The starting design was a 79-residue minibinder, with two helices joined by a loop, set against a response regulator from Pontibacter. Every structure here is a prediction, and each verdict on binding comes from a computed assessment of the interface, not from an experiment.

Target sequence: MKKKILLIDDDSTYIYILKQLLKKHDEVGEIVTAESGSEALGILKSDFEMCQMPVVIISDIEMPVMNGILFLRELESLKLVDHRITKIVLNSNNSRYDDMDWSVESPDIVYFQKPLNFKKILLILSDQH

Starting binder: QKKSSKKIRKLEKQIRKLKRREKKLIRKLRKIMKSGDKSKKAKRRADRLMEKLIKLFEKLFKLQQKLEKEKREMAKRKQ

Modelled complex:
């Protein structure tokens, strides 16, 4: 089964780069994009109702209005994600996030500093939870 | 020991040089994307830049793997 991926980032150039890198991998199927946490929540609420949830969510942290941390907290509060099925990845350009304990926010969060390279993408696409 | 440290420094210098090129390629791609130009010419330019960026990511990945290996070997010798 090809993997459905949701990309959340207000930087359209970075979204383009990520899409092109991900498309190099045969296991990648549909790639959905959102430019904000609010847009992403709307997509995920619809996907949840239709049983079409992505298996990977890759989200920026620093976004206007609803940042990636607030997005994650809302996602957990609404119980939209089954962490046995969906992997959540946070990434950021800001090094202050490199040393944070993400297990406080959710037990299965993966964090990477931008940019996502081939090594990080292989880890993201692995079936390991 | 002396050769291992020199090899690590050389790899780090190579990686820094390629990361500067990476930033330059991303900047050029961003300029095209922000322009909103949907022409075939602009699309071909973006595709060429992305091809260069993909090859650069691959080269950086291989160098970073070599660097990790050299650092592990150096750490073993210090034990």
């Amino acid at each position: 089964m090809k993997k459905k991926i949701l990309l959340i980032d207000d930087d359209s150039t970075y979204i383009y780069i990520l899409k092109q890198l991900l498309k190099k991998h045969d296991e990648v199927g549909e790639i959905v994009t959102a430019e904000s946490g609010s847009e992403a929540l709307g997509i995920l609420k619809s996907d949840f109702e239709m049983c079409q949830m992505p298996v990977v969510i890759i989200s920026d942290i620093e976004m206007p209005v609803m940042n990636g941390i607030l997005f994650l907290r809302e996602l957990e509060s609404l119980k939209l994600v089954d962490h046995r099925i969906t992997k959540i990845v946070l990434n950021s350009n800001n090094s202050r996030y490199d040393d944070m304990d993400w297990s406080v926010e959710s037990p299965d969060i993966v964090y990477f500093q931008k940019p996502l390279n081939f090594k990080k993408i292989l880890l993201i696409l692995s079936d390991q939870h | 020991q002396k050769k291992s440290s020199k090899k690590i420094r050389k790899l780090e210098k190579q990686i820094r040089k390629l990361k500067r090129r990476e930033k330059k390629l991303i900047r050029k791609l961003r300029k095209i994307m922000k322009s909103g130009d949907k022409s075939k010419k602009a699309k071909r330019r973006a595709d060429r830049l992305m091809e260069k960026l993909i090859k650069l990511f691959e080269k950086l990945f291989k160098l970073q793997q070599k660097l990790e290996k050299e650092k592990r070997e150096m750490a073993k010798r210090k034990q």

The binder's first helix laid I26, L29 and M33 across the target helix bearing T13, Y16 and I17, while binder R30 formed a salt bridge with target D11. From the second helix, M50, L53, I54 and F57 covered target Y16, I17, Q20, L21 and K24. Farther along, binder E58 met target F118, and binder F61 and E68 reached target K119.

## Round 1: position 46

Changing A to I at position 46 was predicted to be helpful. This second-helix alanine had only grazed target Y16, whereas isoleucine rested against it. The larger nonpolar side chain probably filled space beside the ring, and the mutation was kept.

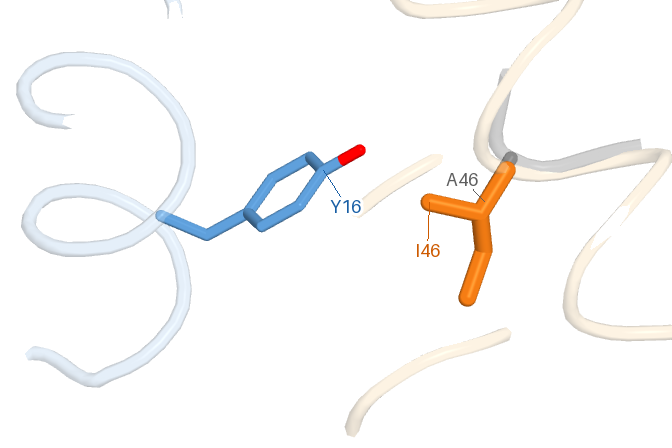
A to I at position 46 beside target Y16, with the old side chain gray, the new one orange and target residues blue. Only one of the repeated predictions is pictured each time, with dashes for its possible hydrogen bonds; some don't hold up in repeat predictions, and the text doesn't count them.

## Round 2: positions 29 and 30

With L to D at position 29 and R to E at position 30, computed binding went down. In the best design so far, L29 lay against target Y16 and I17, and R30 touched target T13 and paired with D11. The variant could not be placed reliably. A charge on a nonpolar patch and an acid facing D11 are both plausible causes.

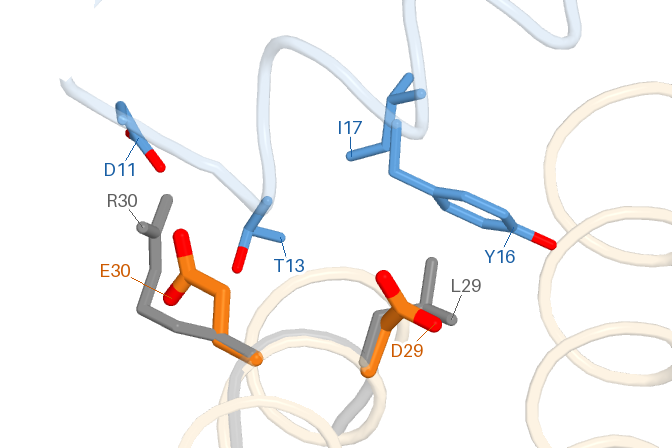
L to D at 29 and R to E at 30, overlaid on the earlier pose with target D11, T13, Y16 and I17.

## Round 3: positions 29 and 30

Pairing L to K at position 29 with R to E at position 30 was predicted to be very harmful. Again no dependable pose emerged. Lysine offers more hydrocarbon than aspartate but still brings a charge to target Y16 and I17, and E30 still could not pair with target D11.

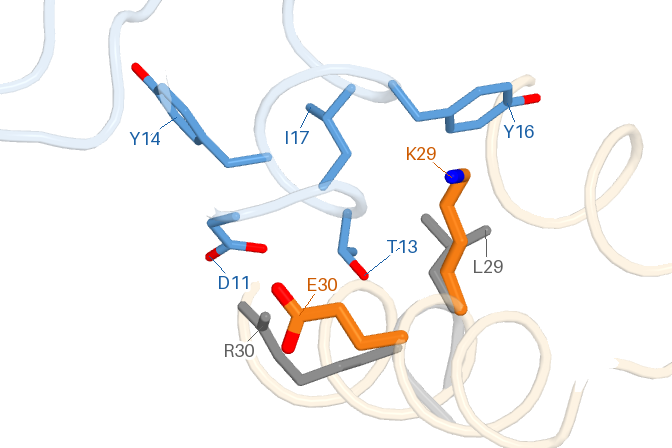
L to K at 29 and R to E at 30, overlaid on the earlier pose near target D11, T13, Y16 and I17.

## Round 4: positions 29 and 30

L to Q at position 29 and R to L at position 30 lowered computed binding. The binder sat differently, with Q29 hydrogen-bonded to target Y16 and L30 against the same residue. These contacts apparently did not make up for the original leucine's packing and the salt bridge to target D11. Positions 29 and 30 stayed as they were.

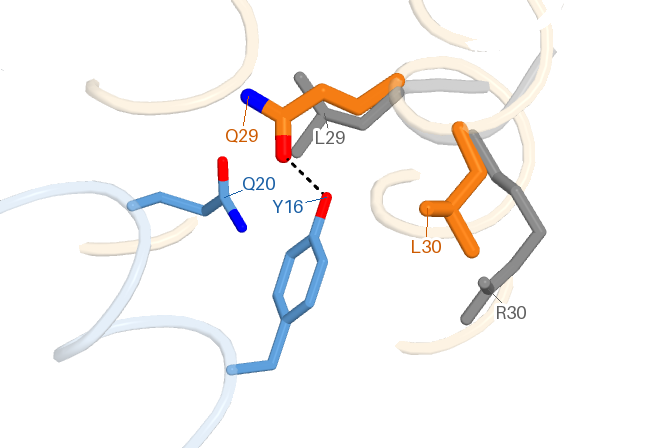
L to Q at 29 and R to L at 30 near target Y16 and Q20, with the old binder overlaid on the new pose.

## Round 5: positions 29 and 46

Computed binding fell sharply with L to Y at position 29 and I to Y at position 46. Both original side chains had touched target Y16, and the variant's placement was uncertain. Two added rings may have crowded that spot, though neither can be blamed individually.

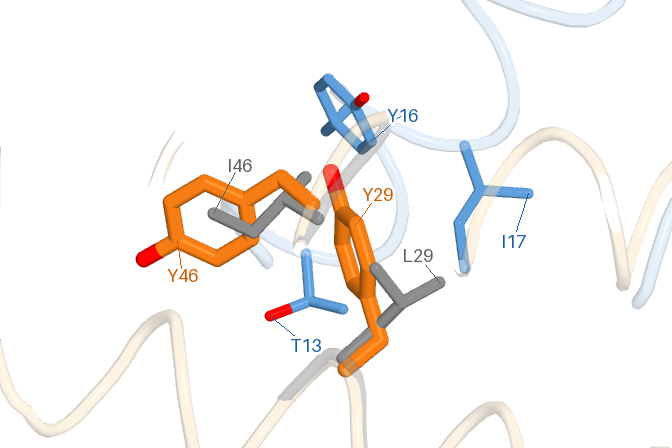
L to Y at 29 and I to Y at 46, overlaid on the earlier pose with target T13, Y16 and I17.

## Round 6: positions 33 and 50

Together, M to V at position 33 and M to E at position 50 were predicted to be very harmful. M33 had covered target T13 and Y16, and M50 had spanned target Y16, I17, Q20 and L21. No trustworthy pose remained. Burying glutamate on this largely nonpolar surface would be costly, but the shorter valine may also have contributed.

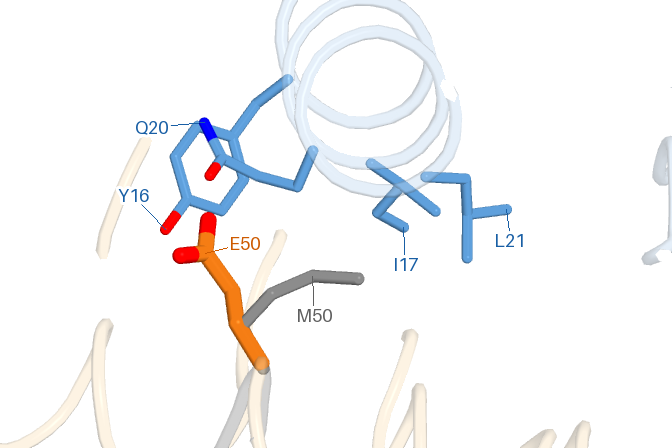
M to E at 50, overlaid on the earlier pose with target Y16, I17, Q20 and L21.

## Round 7: positions 58 and 68

E to D at position 58 and E to R at position 68 sent computed binding up sharply. Where E58 had leaned on target F118, the shorter D58 hydrogen-bonded to target N117. E68 had by now only brushed target K119, and R68 lightly touched target Q113.

Elsewhere, binder K19 gained a hydrogen bond to the backbone of target K114, and binder R30 gained one to target T13. Binder I54 moved from target K24 to L21, and binder F57 lost contact with target F118. The benefit may have come from this wider resettling, and it cannot be divided between the mutations. Both were carried forward.

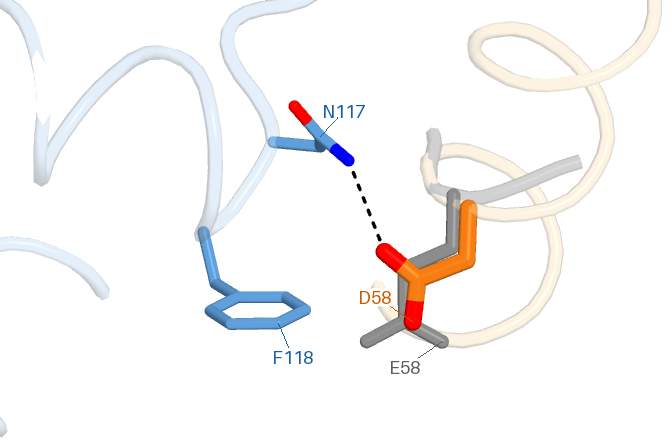
E to D at 58 near target N117 and F118, with the old binder overlaid on the new pose.

## Round 8: position 58

D to N at position 58 was predicted to be very harmful. Asparagine kept the hydrogen bond to target N117, but binder K19 lost its bond to the target K114 backbone, and binder F57 left N117. Since the two side chains are similar in size, aspartate's charge probably mattered, perhaps because this part of the target is rich in lysine. D58 stayed.

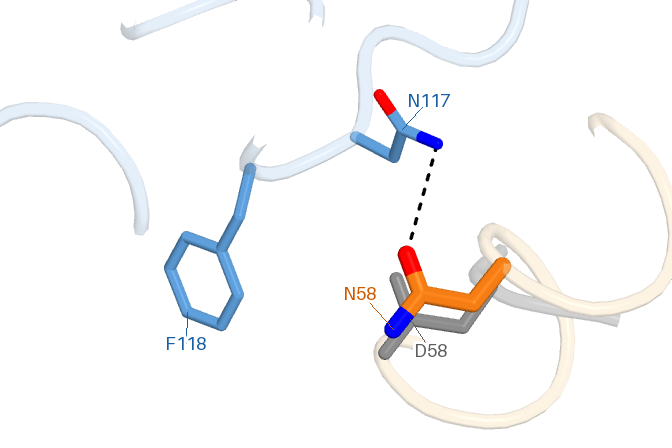
D to N at 58 beside target N117 and F118.

## Round 9: positions 33 and 74

Computed binding went up with M to L at both positions 33 and 74. M33 had touched target T13 and Y16, while L33 touched only Y16. Position 74 had no lasting contact either way. Leucine is less flexible and suits helices, but the contacts do not explain the gain. Both mutations joined the best design so far.

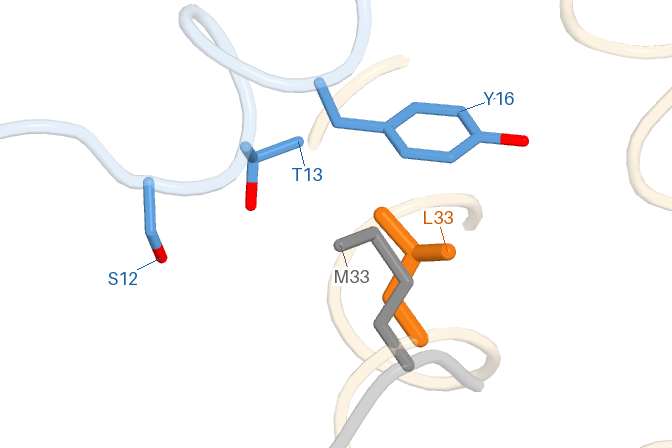
M to L at 33 near target S12, T13 and Y16.

## Round 10: position 46

Replacing I with F at position 46 brought a large drop in computed binding. Phenylalanine still met target Y16, but binder L29 lost target T13 and Y16, and binder M50 lost target Q20. The ring seems to have displaced its neighbours. Alongside round 1, this suggests that alanine underfilled the site and an aromatic ring overfilled it.

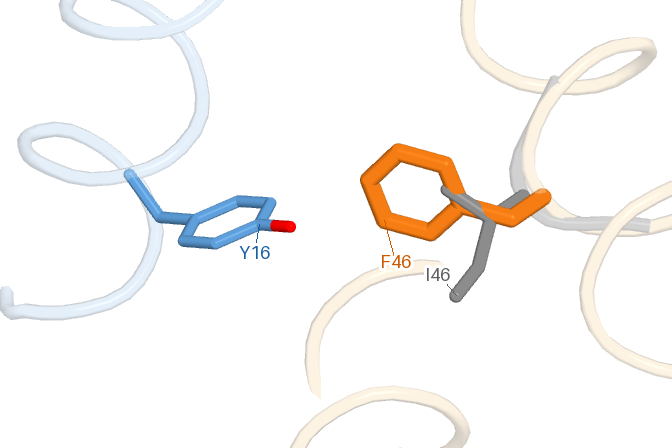
I to F at 46 beside target Y16.

## Round 11: position 43

K to Q at position 43 was predicted to be harmless. Neither side chain held a contact with the target. Binder I54 picked up target F118 without evident benefit, and the mutation was not kept.

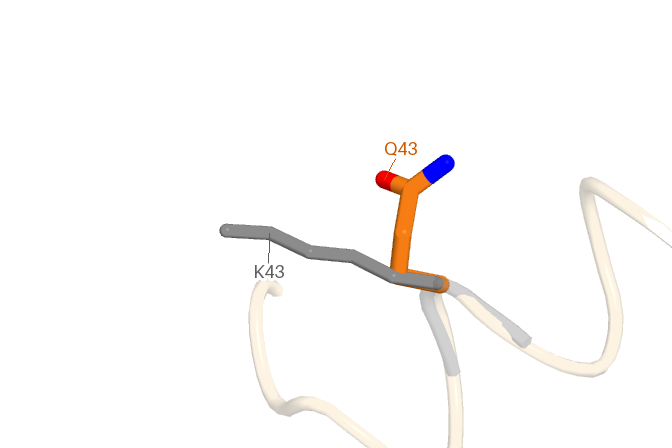
K to Q at 43, with no target residue close enough to draw.

## Round 12: positions 37 and 44

Computed binding hardly moved with D to S at position 37 and R to K at position 44. These sites, in the loop and second helix respectively, stayed clear of the target, which probably explains the tolerance. Neither mutation was retained.

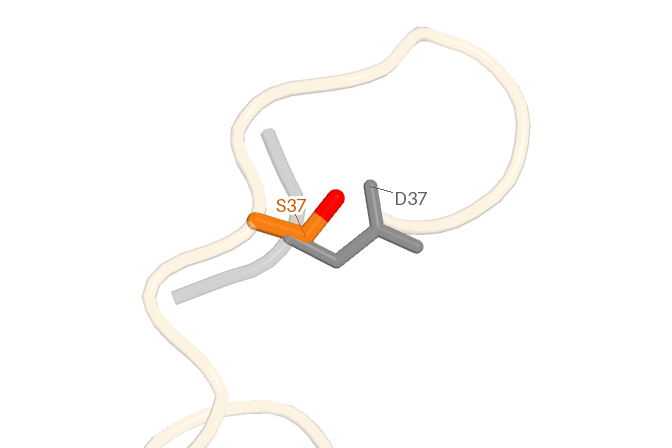
D to S at 37, with no target residue close enough to draw.

## Round 13: positions 54 and 73

I to L at position 54 and E to I at position 73 left computed binding about level. Leucine preserved isoleucine's contact with target L21, as suits a similar nonpolar side chain, and position 73 stayed off the interface. Binder L29 lost target Y16 at no clear cost. The best design so far was unchanged.

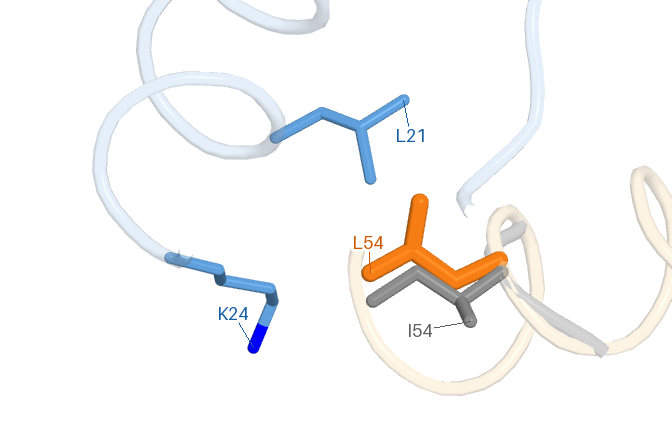
I to L at 54 near target L21 and K24.

## Round 14: positions 50 and 58

The combination of M to R at position 50 and D to E at position 58 was predicted to be very harmful. M50 had lain against target I17 and Q20, and D58 had bonded to target N117. The variant had no reliable placement. A charge at 50 may have been hard to bury, as in round 6, and glutamate may have been too long at 58.

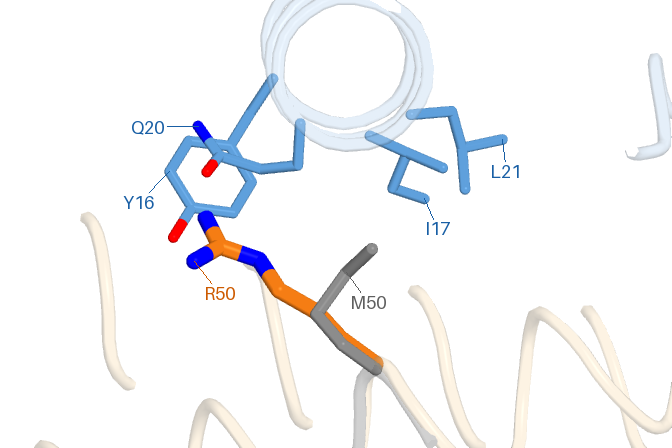
M to R at 50, overlaid on the earlier pose with target Y16, I17, Q20 and L21.

## Round 15: positions 29 and 58

With L to F at position 29 and D to N at position 58, computed binding dropped steeply. L29 had covered target T13, Y16 and I17, and D58 had held target N117, but the new pose was too uncertain to read. N58 alone had already caused a large predicted loss, so this says little about F29.

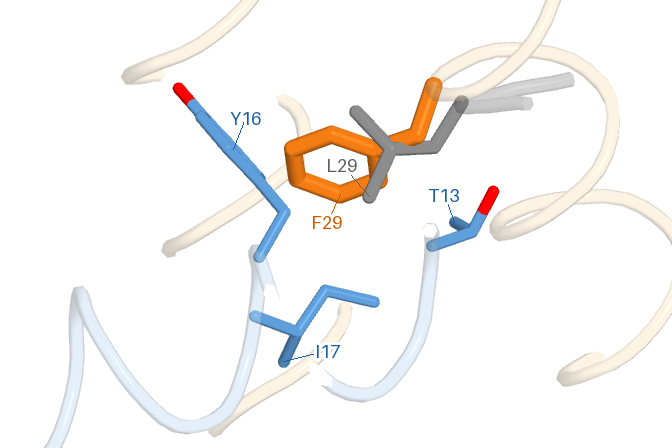
L to F at 29 near target T13, Y16 and I17.

## Round 16: positions 62 and 69

K to D at position 62 and K to E at position 69 were predicted to be harmless. Neither second-helix site engaged the target steadily before or after, so reversing their charges apparently mattered little. Both mutations were left out.

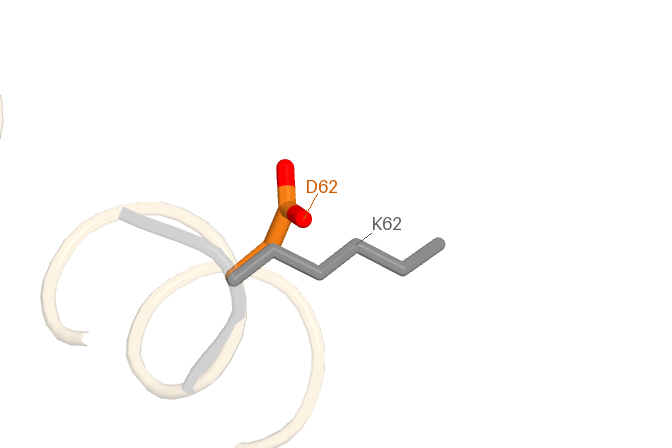
K to D at 62, with no target residue close enough to draw.

## What the predictions favor

The best design overall came from round 9 and carried I46, D58, R68, L33 and L74. Its computed binding was far above the start's, and its interface was predicted with confidence.

Final binder: QKKSSKKIRKLEKQIRKLKRREKKLIRKLRKILKSGDKSKKAKRRIDRLMEKLIKLFDKLFKLQQKLRKEKRELAKRKQ

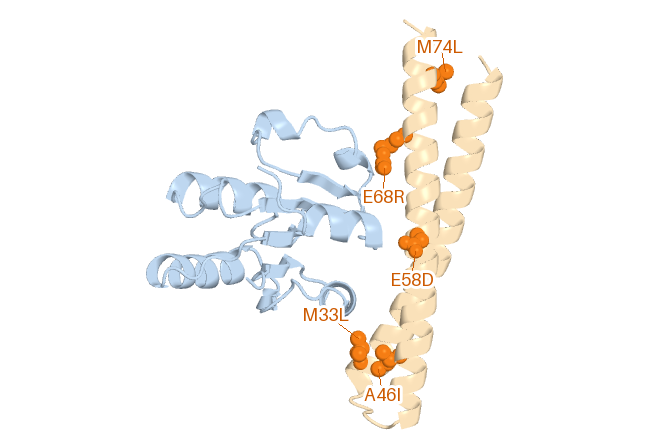
The final complex, with the target pale blue, the binder pale orange and side chains that differ from the start as orange spheres.

The predictions favor covering target T13, Y16, I17, Q20 and L21 with medium-sized nonpolar side chains: binder I26, L29, L33, I46, M50, L53 and isoleucine or leucine at 54. Binder F57, L60 and F61 extend that cover to target P115, N117, K119 and K120, although these three were never varied.

Polar contacts frame this surface. Binder R30 pairs with target D11 and bonds to T13, binder K19 bonds to target N93 and the K114 backbone, and binder Q64 and R68 meet target Q113. At 58, the predictions prefer aspartate facing target N117.

They argue against an aromatic ring at 46 and asparagine at 58. On the weaker evidence of paired mutations, they also discourage charged or polar residues at 29, charges at 50 and giving up R30. Changes away from the interface were generally tolerated.